The target is a bacterial acetyltransferase.

Target sequence: MDDAEIIIGNNVMFAPNVTISTAGHPVHPDLRHTQQQFSLPVIIEDGVWLGSGVIINPGVTIGKNSVIGAGSVVNRSIPPNVVAAGVPCRVLRDITDEDKNKYQIYTGQ

Starting binder: MITLKIEGPFILGGKKFSSVTVEVDDKDEEVQVVRKSLDDPNKEYIIRFPKENGALKLEAEEKKN

Here is the predicted structure of the unmutated complex.
């Protein structure tokens, strides 16, 4: 009943097979085996581009304009204006003015 | 086909909606679903999932009439 919300900003782009979840179970088995469940909000700020197959875990914020590379599992918040990727997802670099010289930004395979 | 799974209530354009899973076929330019906002059961919204360059965007607008 108290499900946390997924807040989706303007101009967010979702490549194929993106999954966003706010619910999960505690890692510790004593808590999980008592059927405990948590719900944590997800915030995807304006202009974010989520690559193909990205999975967004509960409780993360993806900062404005950031790009999440294909196949990533985002288990912690990502600052704005970066390229991040991986399992688990980590910041790879800032988006900079040099990216204006690229006609195509490839963040997946 | 583009699949998007939003597994939880979501806020789009200031309106709260129940979870959604959509599939947009390669032949289609968008999918639309009609939902009542969780906050305002007297109004229906069209949630649009247009394809733009191989990705989906999300838009919601109040359904007229």
């Amino acid at each position: 009943m108290d499900d946390a919300e997924i807040i989706i900003g303007n101009n967010v782009m979702f490549a194929p097979n993106v999954t966003i979840s706010t619910a999960g179970h505690p890692v510790h088995p004593d808590l999980r085996h008592t059927q405990q469940q948590f719900s944590l909000p997800v915030i995807i700020e304006d202009g974010v581009w989520l690559g193909s197959g990205v999975i967004i875990n509960p409780g993360v914020t993806i900062g404005k304009n950031s790009v999440i590379g294909a196949g990533s599992v985002v288990n912690r918040s990502i600052p704005p204006n970066v390229v991040a990727a991986g399992v688990p997802c980590r910041v790879l670099r800032d988006i900079t003015d040099e990216d204006k010289n690229k006609y195509q930004i490839y963040t997946g395979q | 086909m583009i699949t998007l799974k939003i597994e939880g209530p979501f806020i789009l354009g200031g309106k709260k909606f129940s979870s959604v899973t959509v599939e947009v076929d390669d032949k289609d330019e968008e999918v639309q679903v009609v939902r009542k906002s969780l906050d305002d059961p007297n109004k229906e919204y069209i949630i649009r999932f247009p394809k733009e360059n191989g990705a989906l965007k999300l838009e919601a607008e109040e359904k007229k009439n």

All structures and binding outcomes here were computed, and none was tested experimentally.

## Variant 1: G54Y/A55D

Relative to the starting binder, the first template, G54Y/A55D made the predicted interaction neither stronger nor weaker. The binder's Tyr54 only grazed the target from its loop, much as glycine had. On strand 7, Asp55 kept alanine's contact with target Met13, added Ala15 and hydrogen-bonded to Trp49. The extra contacts brought no net benefit, so the template stayed.

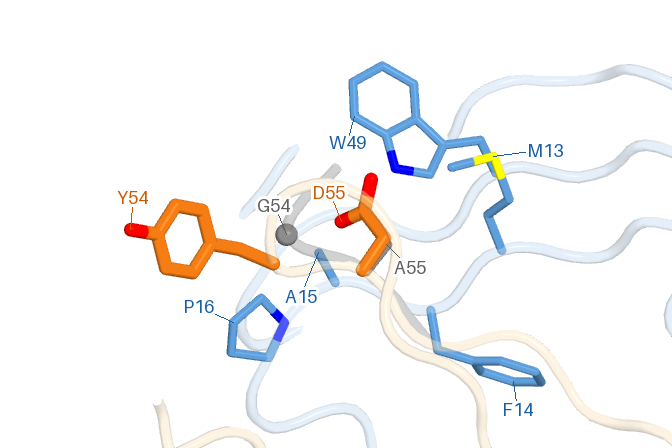
G54Y/A55D near target Met13 to Pro16 and Trp49, with old side chains gray, new ones orange and target residues blue. Dashes in these pictures mark polar contacts in a single prediction; a bond that most other predictions lack is treated as absent in the text.

## Variant 2: L56S

With L56S in place, the binder was predicted to underperform the template. Serine preserved this strand 7 position's backbone hydrogen bond to target Phe14, but other contacts shifted, with binder Glu7 leaving target Thr19 and binder Lys57 leaving target Met13. Leucine's hydrophobic bulk may have helped hold the strand in position.

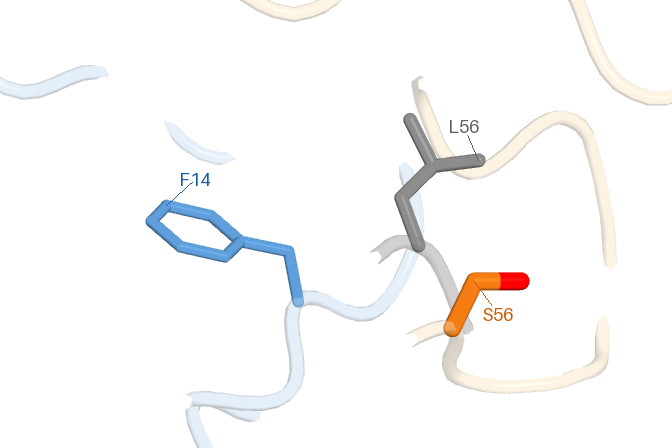
L56S beside target Phe14.

## Variant 3: E7L/S19P

E7L/S19P gave tighter predicted binding and became the template. On binder strand 1, Leu7 gave up glutamate's hydrogen bond to target Ser21, but still lay against Thr19 and Ser21 and kept the backbone bond to Ile20. Binder loop position 19 had no lasting target contact before or after. Leucine may be cheaper to bury than a charge, or proline may have stiffened the loop; neither edit was tried alone.

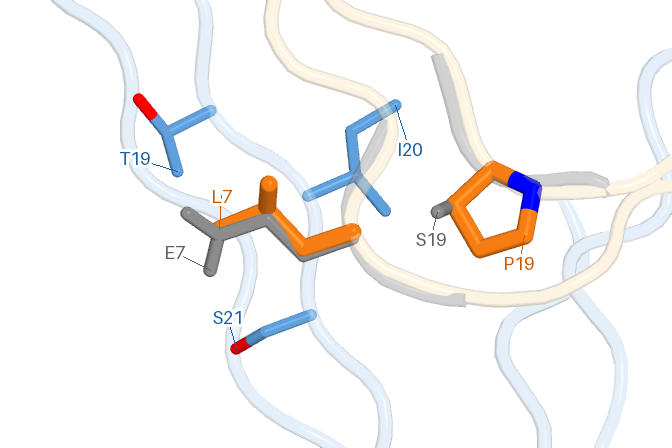
E7L/S19P with target Thr19, Ile20 and Ser21.

## Variant 4: L12A

The computed binding call for L12A was no change, and it was not kept. Shortening this strand 2 side chain removed its contact with target Ile8, and binder Leu58 came off target Phe14. Binder Lys57 gained a hydrogen bond to target Asn11, which may have compensated.

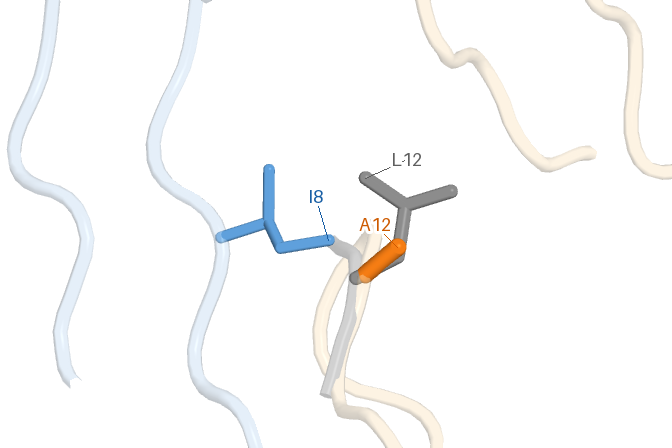
L12A beside target Ile8.

## Variant 5: K16L/A55V

Compared with the template, K16L/A55V weakened the predicted interaction. On binder strand 3, Leu16 still touched target Glu5 but could not form lysine's salt bridge. Binder Val55 reached target Phe14 and Ala15 as well as Met13. The lost charge pair seemed the likelier cause.

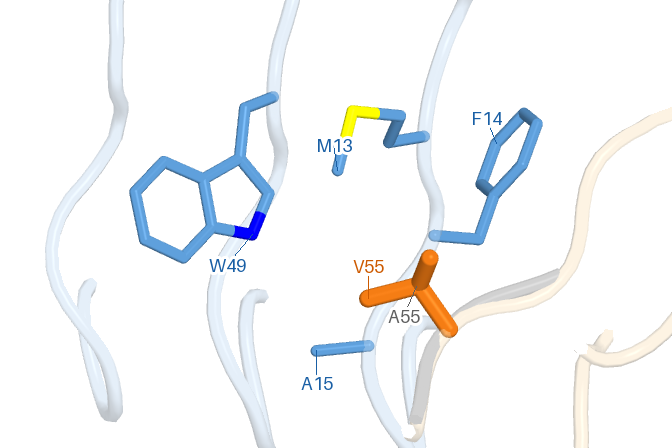
A55V with target Met13, Phe14, Ala15 and Trp49.

## Variant 6: K27D

With K27D, the modelled binder appeared to match the template, which was retained. Neither side chain at this loop position made a lasting target contact, probably explaining why the charge reversal was tolerated.

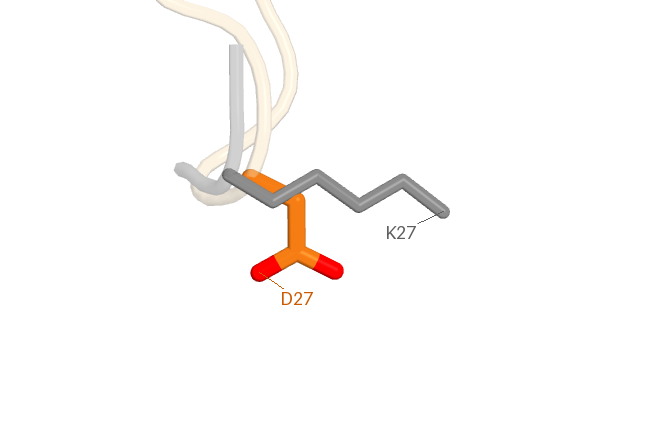
K27D, with no target residue near enough to draw.

## Variant 7: K5R/L56F

K5R/L56F was predicted to bind far more loosely. On binder strand 1, Arg5 kept lysine's backbone bonds to target Val18 and Ile20 and its contact with Thr19. Binder Phe56 retained the backbone bond to target Phe14 and added packing against it. These contacts did not explain the drop.

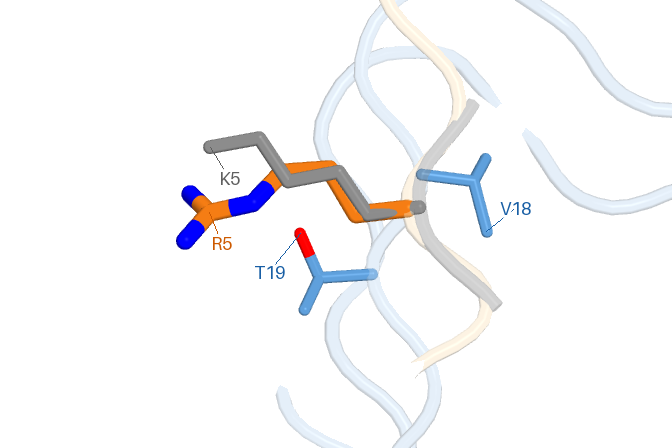
K5R beside target Val18 and Thr19.

## Variant 8: I6V/G8P

The computed call for I6V/G8P was a large loss. The binder's Ile6, on strand 1, had rested against the target's Ile6, while binder Gly8 skimmed target Ile6 and Thr22 from the following loop. The variant could not be placed reliably, so its contacts were unknown. Proline may have ruled out a backbone shape that glycine allowed, or valine may have left a gap.

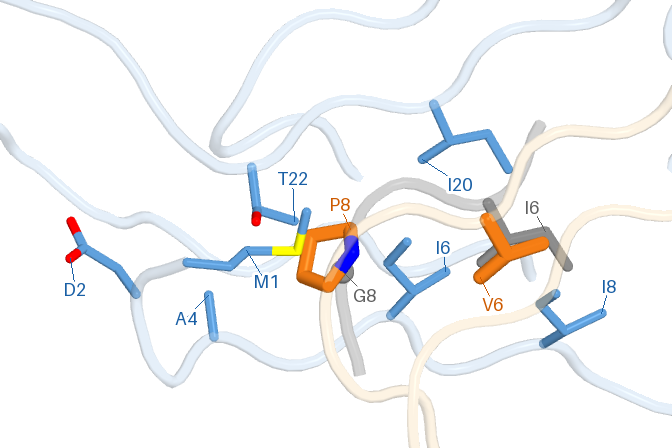
I6V/G8P with target residues including Ile6, Ile8, Ile20 and Thr22.

## Variant 9: M1R/K16F

Relative to the template, M1R/K16F made the predicted interaction much weaker. At the binder's N-terminus, Arg1 only brushed target Pro16, like methionine before it. Binder Phe16 lay against target Glu5 without the salt bridge, and binder Pro9 lost its contact with that glutamate. An aromatic ring was probably a poor partner for the carboxylate, though M1R may have contributed.

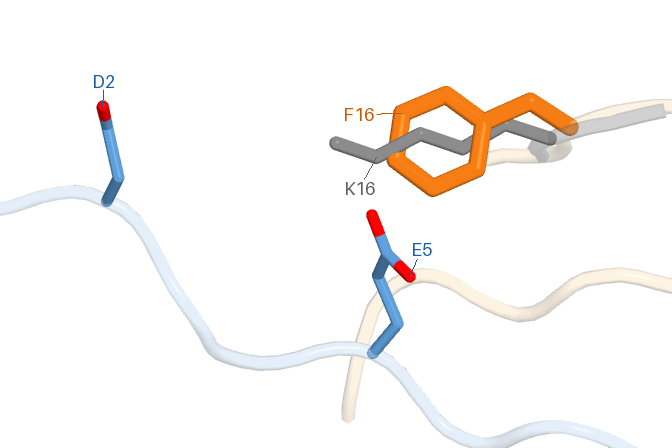
K16F near target Asp2 and Glu5.

## Variant 10: I2S/E52K

Carrying I2S/E52K, the binder was expected to fall short of the template. Its Ser2, on strand 1, still met target Pro16, and position 52, on strand 6, remained at the fringe of target Met13. A small polar side chain may cover the proline ring less well than isoleucine, but the charge reversal could also have mattered.

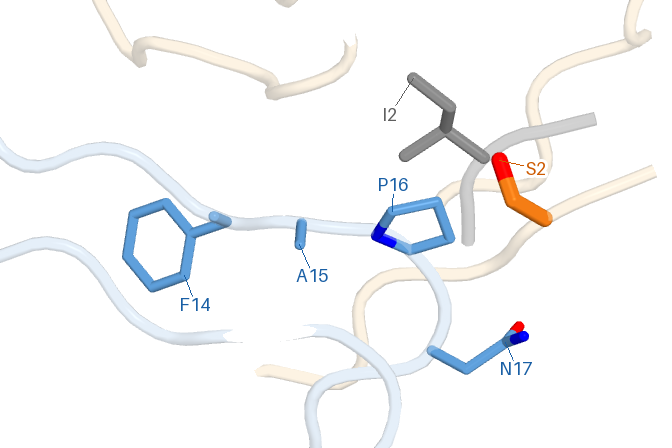
I2S near target Phe14 to Asn17.

## Variant 11: P50I

P50I tightened predicted binding and was carried into the template. Neither residue at this strand 6 position made a lasting target contact, so the benefit was presumably indirect. Proline lacks a backbone NH and fits most strand positions poorly, whereas β-branched isoleucine favors strands and may have steadied the fold.

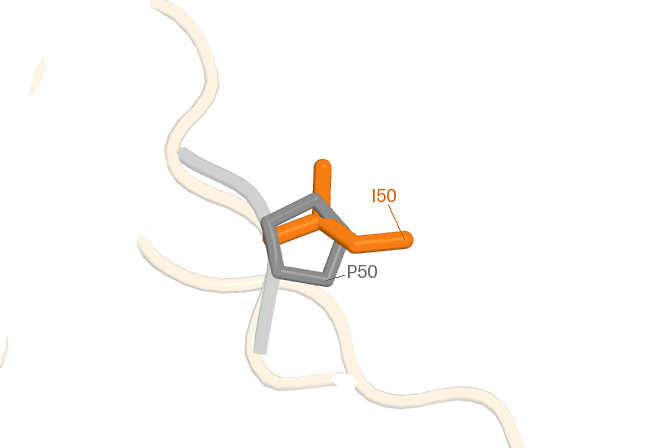
P50I, with no target residue close enough to show.

## Variant 12: K16M

The computed binding call for K16M was a loss. Binder Met16 hardly reached target Glu5, and the salt bridge disappeared. Methionine is long and flexible like lysine but uncharged, so this lone edit gave the clearest evidence that the positive charge mattered, consistent with the leucine and phenylalanine variants.

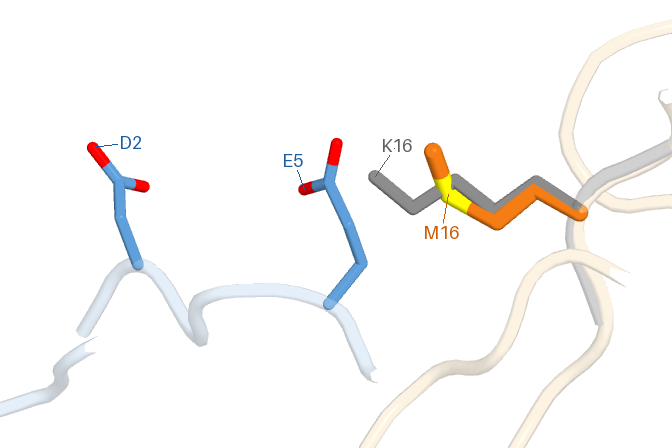
K16M near target Asp2 and Glu5.

## Variant 13: K57R/L58F

Against the template, K57R/L58F greatly weakened the predicted interaction. On binder strand 7, Arg57 stayed against target Met13. Binder Phe58 kept leucine's contact with target Phe14 and extended to Ile8, which binder Leu12 no longer touched. The ring may have crowded this hydrophobic patch, although its effect could not be separated from arginine's.

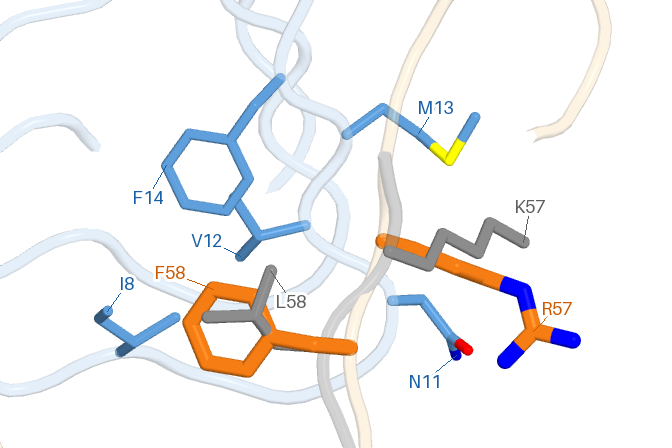
K57R/L58F with target Ile8 and Asn11 to Phe14.

## Variant 14: L12N

With L12N in place, the modelled binder underperformed the template. Its Asn12 traded packing against target Ile8 for a hydrogen bond to that residue's backbone, and binder Leu58 left target Phe14. Alanine had lost the same packing without penalty, so the cost may have come from putting a polar amide beside a hydrophobic patch.

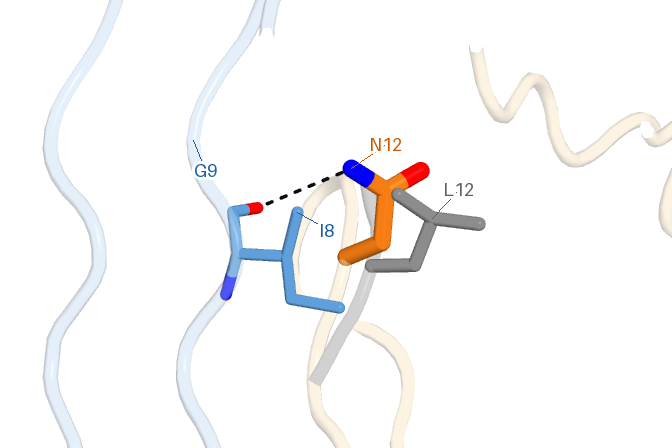
L12N beside target Ile8 and Gly9.

## Variant 15: I2M/S37D

I2M/S37D was predicted to bind more tightly and became the template. Binder Met2 covered target Pro16, as isoleucine had, while binder loop position 37 still had no lasting target contact. The Ile6 residues of the two chains regained contact, but that had also happened in losing variants. Flexible methionine may have fitted the proline better, though neither edit could be credited alone.

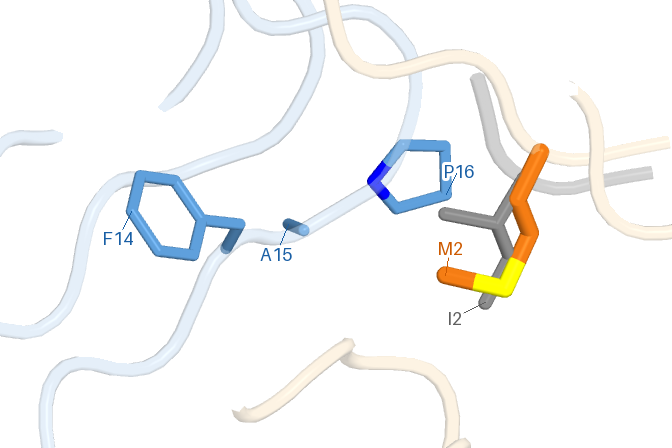
I2M near target Phe14, Ala15 and Pro16.

## Variant 16: F10E/A55F

The computed call for F10E/A55F was a large loss, and no reliable binding arrangement emerged. The binder's Phe10, on strand 2, had sat against target Ile6 and Ile8, and its Ala55 against target Met13. A carboxylate would probably suit those isoleucines poorly, and phenylalanine may have been too bulky at position 55.

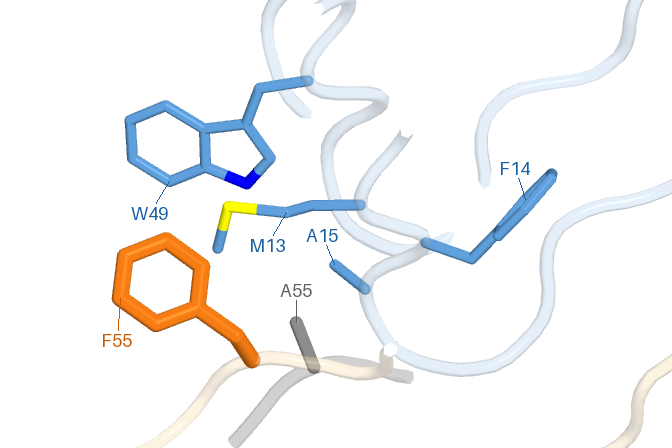
A55F overlaid on the template's pose, near target Met13 to Ala15 and Trp49.

## Variant 17: M2L/I11L

Relative to the template, M2L/I11L made the predicted interaction weaker. Binder Leu2 still touched target Pro16. On strand 2, binder Leu11 kept isoleucine's packing against target Glu5 and Ile7 and its backbone bonds to Ile6 and Ile8. The unchanged contacts left the loss unexplained.

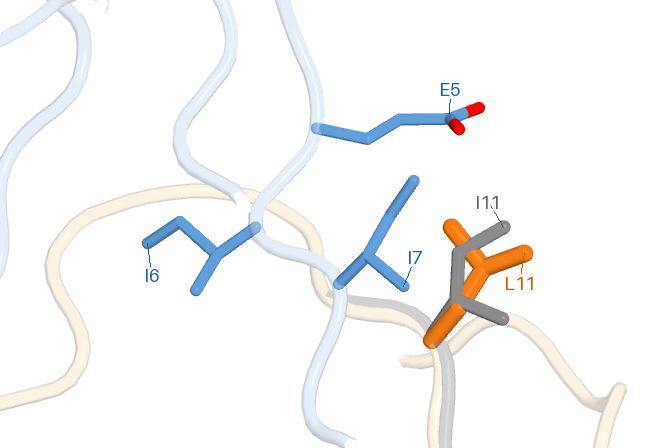
I11L beside target Glu5, Ile6 and Ile7.

## Variant 18: L4A/L7K

With L4A/L7K, the binder was predicted to trail the template. Its Ala4 lost leucine's contacts with target Phe14 and Val18 and merely grazed Ile6. Binder Lys7 left target Thr19 to Ser21, instead resting against Ile7 and pairing with the backbone of Ile8. Strand 1 had therefore moved, perhaps because it had lost hydrophobic anchoring.

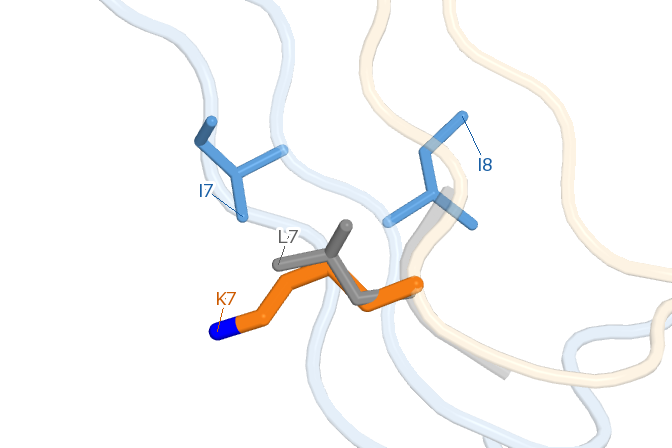
L7K near target Ile7 and Ile8, with the old binder overlaid on the new pose.

## Variant 19: T3F/L12W

T3F/L12W was predicted to bind much like the template and was not kept. On strand 1, binder Phe3 retained the backbone pairing with target Asn17 and added packing and hydrogen bonding there. Binder Trp12 took leucine's place against target Ile8, while binder Leu58 lost target Phe14. The gains and losses may have cancelled.

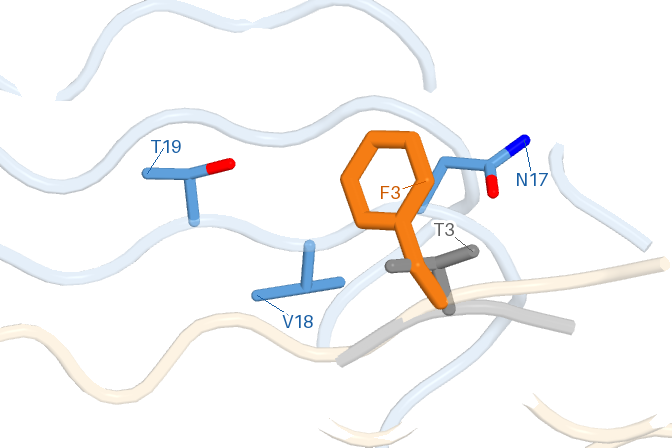
T3F beside target Asn17, Val18 and Thr19.

## What the predictions favor

The best design was variant 15, carrying I2M/E7L/S19P/S37D/P50I. Its interface was modelled with confidence, and its predicted binding was far better than the starting binder's.

Final binder: MMTLKILGPFILGGKKFSPVTVEVDDKDEEVQVVRKDLDDPNKEYIIRFIKENGALKLEAEEKKN

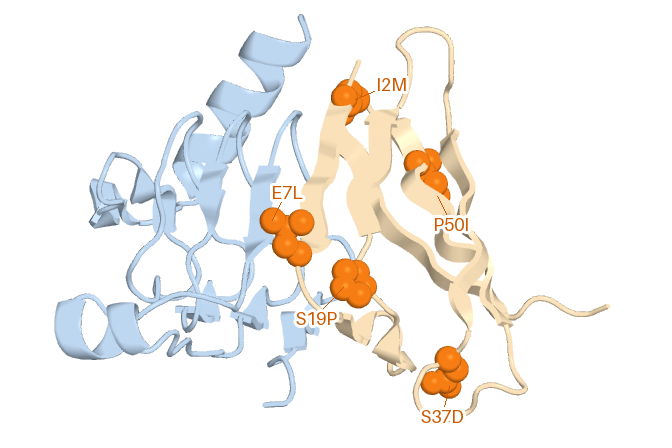
The final complex, with the target pale blue, the binder pale orange and side chains changed from the start as orange spheres.

The predictions favored a binder that paired its backbone with the target's: strand 1 with target Asn17, Val18 and Ile20, binder Pro9 and Ile11 along target Ile6 to Ile8, and binder Leu56 with target Phe14. Around that framework they favored hydrophobic binder side chains, with Met2 on target Pro16, Leu4 on target Phe14 and Val18, Leu7 across target Thr19 and Ser21, and Phe10 and Ile11 on the target's run of isoleucines. Binder position 16 did best with a positive charge facing target Glu5, and position 56 with leucine. Away from the interface, isoleucine beat proline at position 50.

They argued against uncharged residues at binder position 16, serine at 56 and asparagine at 12, although position 12 tolerated very different sizes. Paired edits also cast doubt on proline at 8, a charge at 10, stripping the leucines from strand 1 and aromatic rings at 55, 56 or 58. Extra contacts alone were no guide to better predicted binding.